# Fitting a helical minibinder to a DUF4325 protein

A binder that covers a greasy surface must also accommodate the charges and backbone groups around it, which give up water when they are buried. This was the problem posed by the target, a DUF4325 domain-containing protein from Lachnospiraceae, whose site mixed aromatic and aliphatic side chains with polar ones.

Target sequence: MTIKLKSFVNDAASKTNGLKLKIKLDAALYKKENISVDFEGINKYAFPFFNHSFVLLATPYGFQEIEQIEFLNISEDGMVIYKESMENAKFISELDEKQKRDVERIVNSIFDEK

The starting minibinder, 68 residues long: MSEREKRIAKKLYSIIDEIEEESKEKGSPIYEVATKARELLEEGYFDDLETLREAAILLIALMLKLQQ

Structure prediction before any mutation:
């Protein structure tokens, strides 16, 4: 099954566009279909897109299954951002409980200040 | 961006500065992730509280790793 990004998003940069792809990927993964994602016509790439598509699916399906999804027509820049997004997620997932609590405490302090 | 989001972004820039300085001093490649985060923040790709929080989580985790 080939999912053509340009048919429903204009870039691979925003959270909203990432969530649109996540819905399509989730449906195909649930059916256990072979998946290709076609990036033809996509010229903008950023972490929020990949964080809210491939990364969100890596929790329920596992990083190894998500990383088997084939990419078509992605630029070198797009591939770098994708791989960094997945590596960052793996790094976060591998934190121990103390590290997670410390990160959460500091981040909450940044966001909860009045 | 709201005033709250702007204040949070300011703090993230300060954290990015600290990560870049310490990682270069230690010869760590972690500065590359921080530099990319700065670029995306400057270009407006972290434009709501959720995406700013995701960036903050990554940056704080990297900072704590560098300090160990």
């Amino acid at each position: 099954m080939t999912i053509k990004l340009k048919s429903f998003v204009n870039d691979a940069a925003s959270k909203t566009n990432g969530l649109k792809l996540k819905i399509k990927l989730d449906a195909a993964l649930y059916k256990k279909e072979n998946i290709s994602v076609d990036f033809e016509g996509i010229n903008k790439y950023a972490f929020p897109f990949f964080n809210h598509s491939f990364v969100l699916l890596a929790t329920p399906y596992g990083f190894q299954e998500i990383e088997q999804i084939e990419f078509l027509n992605i630029s070198e820049d797009g591939m770098v951002i994708y791989k960094e997004s997945m590596e960052n997620a793996k790094f976060i997932s591998e934190l121990d409980e103390k590290q997670k609590r410390d990160v959460e405490r500091i981040v909450n302090s940044i966001f909860d200040e009045k | 961006m709201s005033e709250r989001e702007k204040r949070i972004a300011k703090k993230l820039y300060s954290i990015i500065d600290e990560i870049e300085e310490e990682s270069k001093e230690k010869g760590s490649p972690i500065y590359e992730v921080a530099t990319k985060a700065r670029e995306l923040l400057e270009e407006g790709y972290f434009d709501d509280l959720e995406t700013l929080r995701e960036a903050a989580i990554l940056l704080i985790a990297l900072m704590l790793k560098l300090q160990q």

All structures and changes in binding described here were computed, and none was measured in a laboratory. Each mutant was made from the best design so far, called the baseline, and compared with it.

## 1. Phenylalanine 46 to tyrosine

After the swap of phenylalanine 46 to tyrosine, the modelled interface was plausibly as stable as before. In a binder loop, Phe46 had rested against the target's Phe47 and Pro48. Tyrosine, the same ring with a hydroxyl added, kept only Pro48, and binder Thr51 lost its own contact with that proline. The hydroxyl found no target partner, and the starting design remained the baseline.

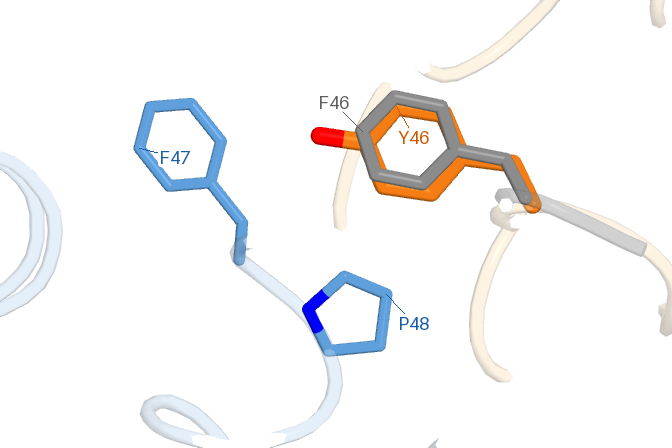
Binder phenylalanine 46 (gray) to tyrosine (orange), with the target's Phe47 and Pro48 in blue. Only one of the repeated predictions is pictured each time, with dashes for its possible hydrogen bonds; the description keeps to bonds found in a majority of the models.

## 2. Alanine 61 to threonine

With alanine 61 changed to threonine, predicted binding stayed about where it was. Ala61, in the binder's third helix, had touched target Phe91. Threonine kept that contact, reached target Ile92 and formed a hydrogen bond with target Asn88. Losses elsewhere, including the salt bridge from binder Lys11 to target Glu113, may have offset these gains. The swap was not kept.

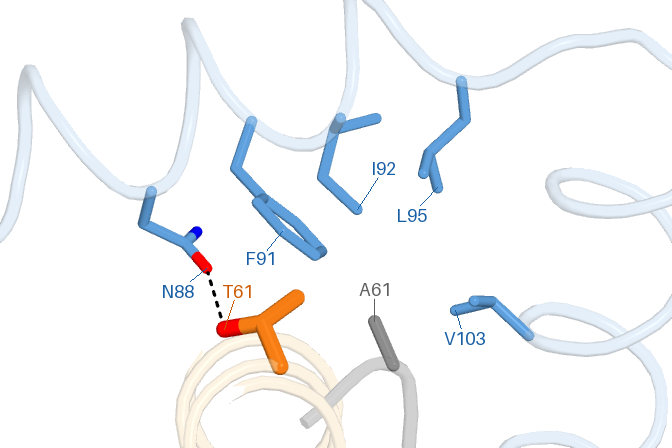
Alanine 61 to threonine, beside the target's Asn88, Phe91 and Ile92.

## 3. Isoleucine 8 to glycine

Against the baseline, the isoleucine 8 to glycine mutant ranked far lower for predicted binding. Ile8 had extended from the binder's first helix onto target Phe111, whereas glycine hardly reached that ring or the adjacent Ile110. The salt bridge between binder Lys11 and target Glu113 also disappeared. Glycine probably both uncovered nonpolar surface and loosened the helix, and Ile8 was retained.

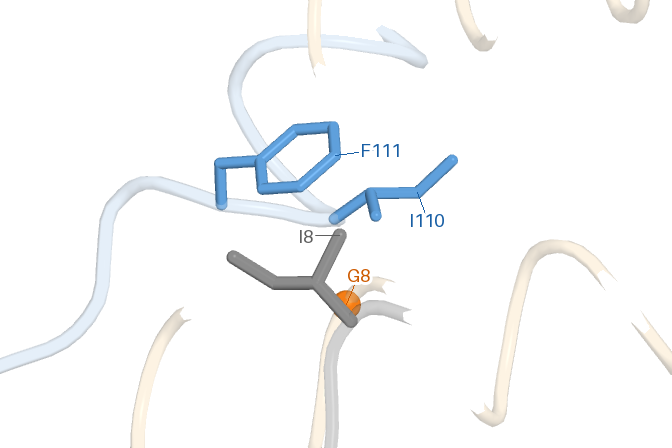
Isoleucine 8 to glycine, near the target's Ile110 and Phe111.

## 4. Threonine 51 to isoleucine and leucine 52 to isoleucine

Predicted affinity after changing both threonine 51 and leucine 52 to isoleucine stood far below that of the baseline. In the third helix, position 51 kept target Pro48 but lost target Lys15, while position 52 still met target Phe111. The binder's Leu40, Tyr45 and Phe46 also lost contacts, suggesting that the new shapes disturbed the seating of the nearby loop. Neither swap could be blamed alone, and both were dropped.

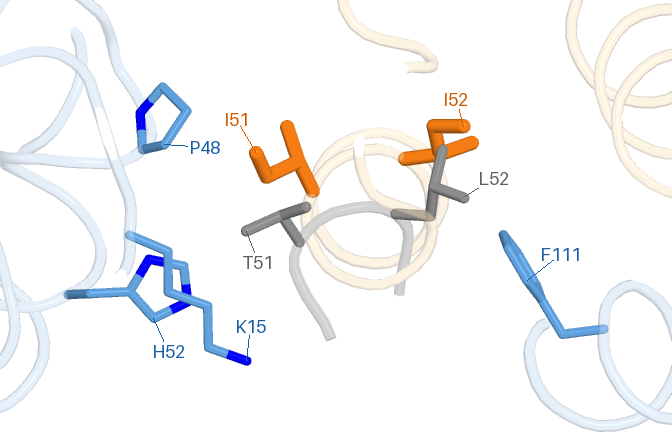
Threonine 51 and leucine 52 to isoleucine, with the target's Lys15, Pro48, His52 and Phe111.

## 5. Lysine 36 to arginine and phenylalanine 46 to tryptophan

As a result of swapping lysine 36 to arginine and phenylalanine 46 to tryptophan, much predicted affinity was lost. Lys36, in the second helix, had lain against target Phe47. Arginine instead touched target Ile81 and paired with target Asp77, while tryptophan preserved the loop's contacts with target Phe47 and Pro48. Elsewhere, binder Asp48 lost its salt bridge to target Lys15. The new ion pair evidently did not make up for the other changes, and the mutant was discarded.

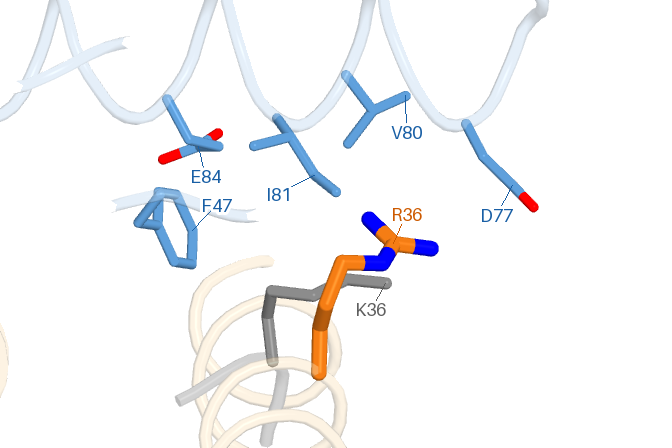
Lysine 36 to arginine, among the target's Phe47, Asp77 and Ile81.

## 6. Lysine 11 to glutamate and glutamine 68 to leucine

Introduced into the baseline, lysine 11 to glutamate and glutamine 68 to leucine severely impaired modelled binding. Lys11, in the first helix, had touched target Ile110 and formed a salt bridge with target Glu113. Glutamate kept only Ile110. At the binder's end, Gln68 had grazed target Gln99, and leucine found no lasting partner. Charge reversal near Glu113 was a plausible cause, although it was not isolated, and the bridge from binder Asp48 to target Lys15 broke too. Neither swap was kept.

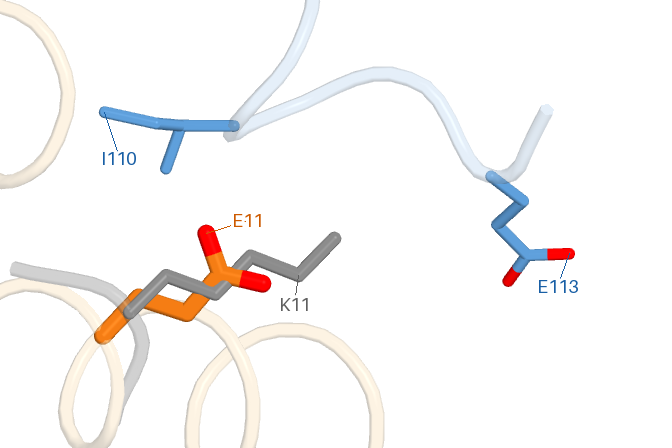
Lysine 11 to glutamate, beside the target's Ile110 and Glu113.

## 7. Alanine 56 to glycine

The computed interface after alanine 56 to glycine was plausibly less stable. The alanine methyl group, in the third helix, had sat against target Val107, and glycine left only a glancing contact. Even this small side chain seemed useful, whether by filling space or by favoring a helical backbone. Ala56 stayed.

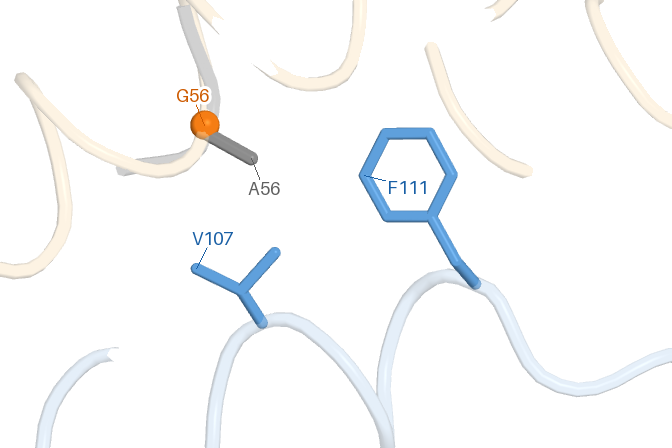
Alanine 56 to glycine, near the target's Val107 and Phe111.

## 8. Aspartate 48 to leucine

With aspartate 48 changed to leucine, predicted binding went down sharply. The aspartate, in the binder's loop, had paired with target Lys15, but uncharged leucine made no persistent target contact. The interface also rearranged: binder Tyr45 left target Ala13 and Ala46, while binder Asp47 gained a hydrogen bond to the backbone of target Lys15. The salt bridge may therefore have helped to position the whole loop. Asp48 was retained.

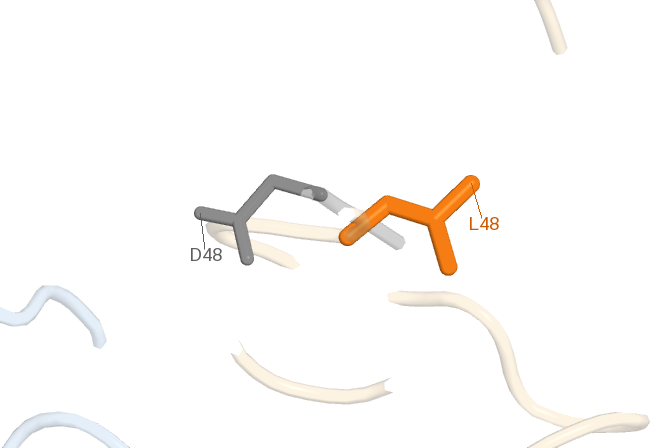
Aspartate 48 to leucine, with the old binder laid onto the new pose and no target residue close enough to draw.

## 9. Lysine 36 to arginine

Compared with the baseline, the single lysine 36 to arginine mutant ranked far lower for computed binding. Arginine again left target Phe47, this time pairing with target Glu84, and binder Asp48 again parted from target Lys15. This swap was thus sufficient for a large loss without the tryptophan of mutant 5. Its longer side chain may have reached acidic partners at the expense of the loop's fit. Lys36 stayed.

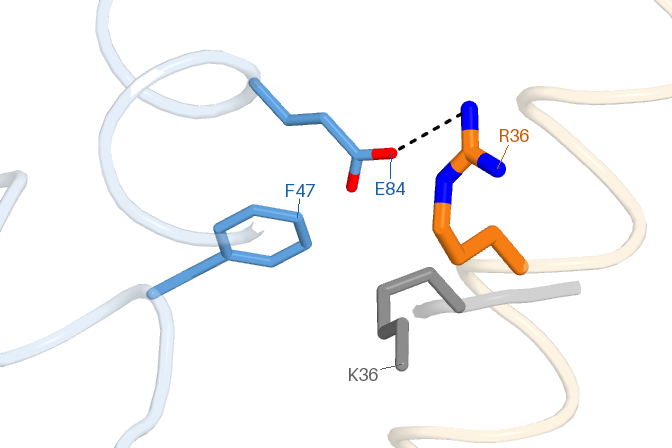
Lysine 36 to arginine, with the target's Phe47 and Glu84.

## 10. Lysine 36 to proline and leucine 64 to arginine

Expected affinity after lysine 36 to proline and leucine 64 to arginine fell far below the baseline's. Proline still touched target Phe47. In the third helix, Leu64 had contacted the target's Asp102, Val103 and Ile106, and arginine gave up Val103 while forming a salt bridge with Asp102. Proline, which lacks a backbone amide hydrogen, may have distorted the second helix, or arginine may have suited its partly nonpolar surroundings poorly. The two effects were not separated, and both swaps were rejected.

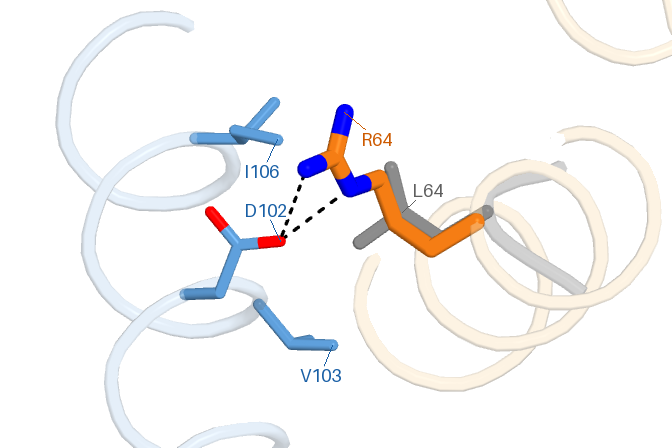
Leucine 64 to arginine, against the target's Asp102, Val103 and Ile106.

## 11. Tyrosine 45 to phenylalanine

Changing tyrosine 45 to phenylalanine cost predicted affinity. Without its hydroxyl, this loop ring still met the target's Ala13 and Ala46 and even added Lys44, while binder Glu50 lost touch with target His52. These contacts did not readily explain the decline. Tyr45 was kept.

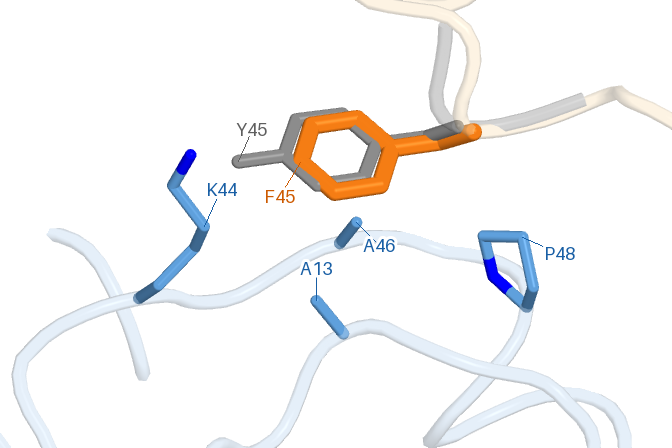
Tyrosine 45 to phenylalanine, among the target's Ala13, Lys44 and Ala46.

## 12. Arginine 4 to lysine and leucine 64 to methionine

Placed in the baseline, arginine 4 to lysine and leucine 64 to methionine boosted predicted binding. In the first helix, lysine preserved arginine's hydrogen bond to the backbone of target Phe111. Methionine kept the target's Asp102 and Val103 and exchanged Ile106 for Gln99. Its flexible, unbranched chain may have fitted that target helix better, but the credit belonged to the pair. This mutant became the baseline.

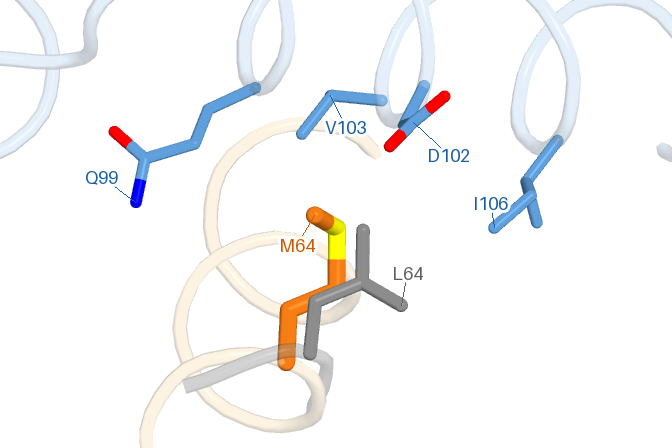
Leucine 64 to methionine, alongside the target's Gln99, Asp102, Val103 and Ile106.

## 13. Leucine 40 to asparagine

After leucine 40 to asparagine, the modelled interface was plausibly more stable. Leu40, in the second helix, had leaned on the target's Ala46 and Phe47. Asparagine kept the Ala46 contact and formed a hydrogen bond to the Phe47 backbone, while binder Tyr45 gained target Pro48. The amide probably helped by satisfying a backbone group that a hydrocarbon could not. Asn40 was carried forward with Lys4 and Met64.

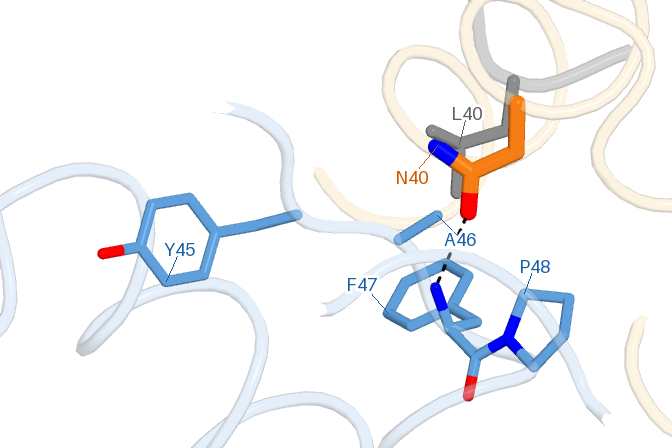
Leucine 40 to asparagine, beside the target's Ala46, Phe47 and Pro48.

## 14. Glutamate 50 to threonine

On swapping glutamate 50 to threonine, computed binding held roughly steady. Glu50, early in the third helix, had formed a salt bridge with target Lys15 and touched target His52, and the shorter threonine scarcely reached either. This bridge appeared dispensable, perhaps because binder Asp48 still paired with the same lysine. The baseline was unchanged.

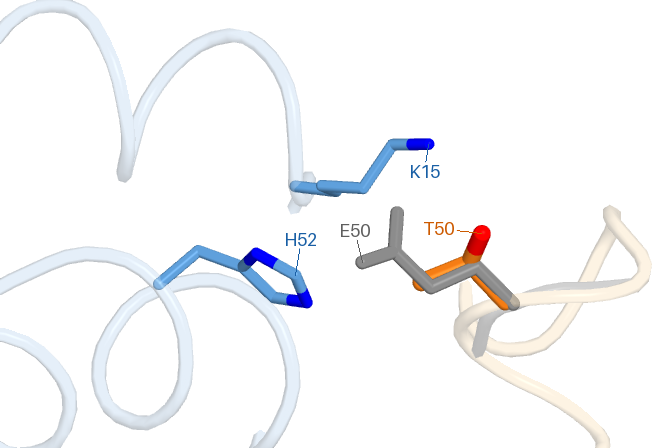
Glutamate 50 to threonine, near the target's Lys15 and His52.

## 15. Alanine 61 to lysine

Set against the baseline, the alanine 61 to lysine mutant ranked about equally for predicted binding. Lysine retained the target's Phe91, added Asn88 and formed a salt bridge with Glu84. Other salt bridges appeared along the first helix, but binder Lys36 left target Phe47 and binder Arg53 lost its hydrogen bond to target Asn108. As with threonine here, new contacts brought no clear advantage, and Ala61 stayed.

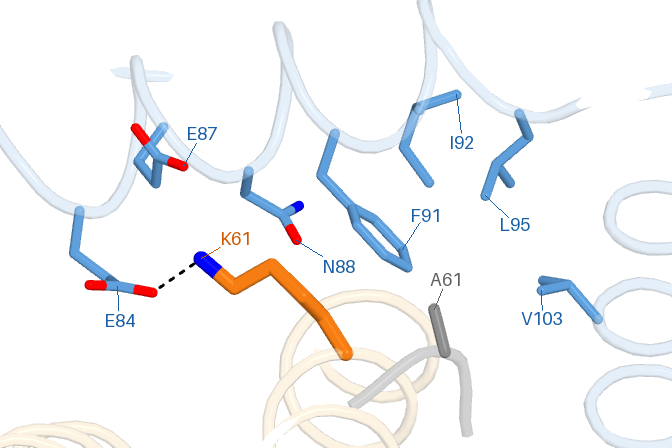
Alanine 61 to lysine, with the target's Glu84, Asn88 and Phe91.

## 16. Aspartate 47 to asparagine and leucine 62 to phenylalanine

Predicted affinity after aspartate 47 to asparagine and leucine 62 to phenylalanine stood about level with the baseline's. Binder loop position 47 had no regular target partner in either form. In the third helix, phenylalanine met target Phe91 as leucine had, suggesting that either nonpolar shape would serve. Neither swap was adopted.

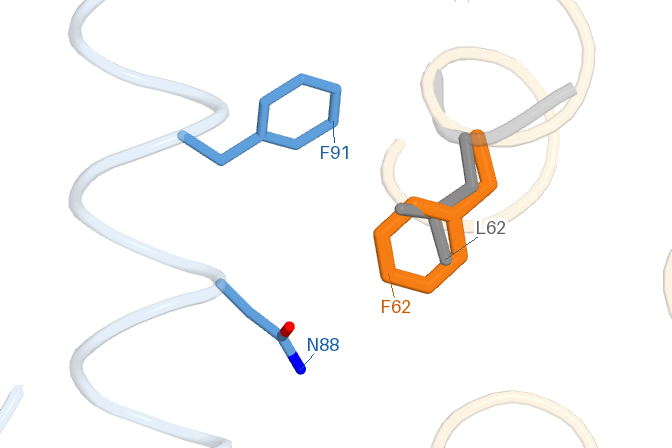
Leucine 62 to phenylalanine, beside the target's Asn88 and Phe91.

## 17. Asparagine 40 to aspartate and isoleucine 57 to threonine

As a result of asparagine 40 to aspartate and isoleucine 57 to threonine, modelled affinity was neither clearly gained nor lost. Aspartate preserved the contact with target Ala46 and the hydrogen bond to the target's Phe47 backbone. In the third helix, threonine only skimmed the target's Ile92, Val103 and Val107, against which isoleucine had nestled. A new hydrogen bond from binder Lys36 to the backbone of target Tyr45 may have compensated, so neither swap was shown to be neutral alone. The baseline stood.

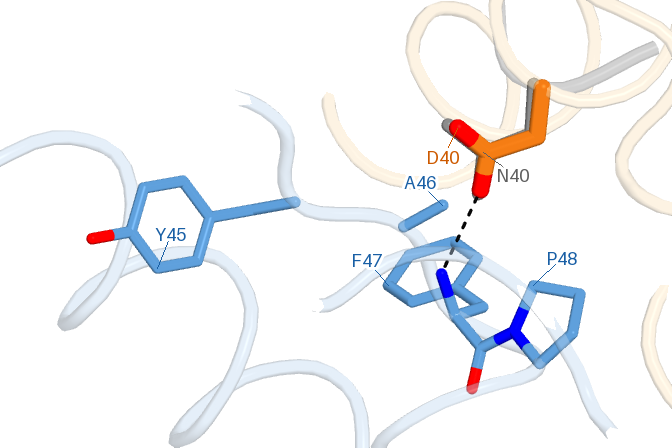
Asparagine 40 to aspartate, with the target's Tyr45, Ala46 and Phe47.

## The resulting design and the target's preferences

The best design was mutant 13, which combined arginine 4 to lysine, leucine 40 to asparagine and leucine 64 to methionine. Its predicted binding ranked far above the start, and its interface was modelled with confidence.

Final sequence: MSEKEKRIAKKLYSIIDEIEEESKEKGSPIYEVATKARENLEEGYFDDLETLREAAILLIALMMKLQQ

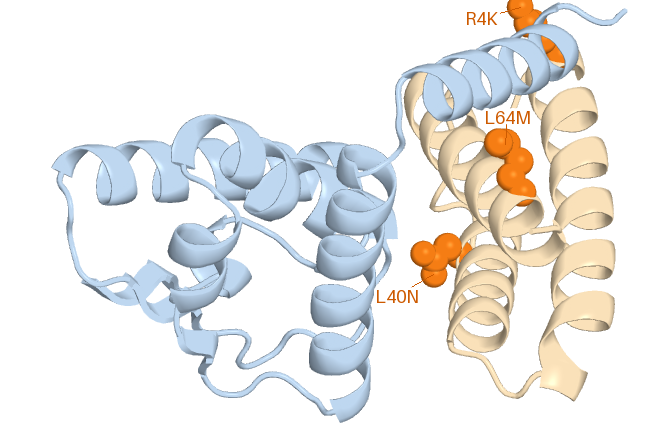
The final complex, with the target in pale blue, the binder in pale orange and side chains that differ from the start as orange spheres.

The predictions favored nonpolar cover for the target's helical surface. The binder's Ile8, Leu49 and Leu52 gathered around target Phe111, Ala56 and Ile60 met target Val107, and Met64, favored together with Lys4, lay on target Val103. Around the target's Ala46, Phe47 and Pro48, the preferred binder had lysine at 36, tyrosine at 45, an aromatic ring at 46 and, at 40, a short polar side chain able to bond to the backbone.

Among the charges, the predictions favored keeping binder Asp48 paired with target Lys15, since every mutant that lost this bridge fared far worse. They less directly supported a positive residue at binder position 11, facing target Glu113. Binder positions 47, 50, 61 and 62 tolerated the swaps tried. The models disfavored glycine at 8 or 56 and arginine at 36, as well as the combinations of isoleucines at 51 and 52 and of proline at 36 with arginine at 64. A new salt bridge did not in itself promise better predicted binding, whereas a well-placed partner for the target's backbone appeared to help.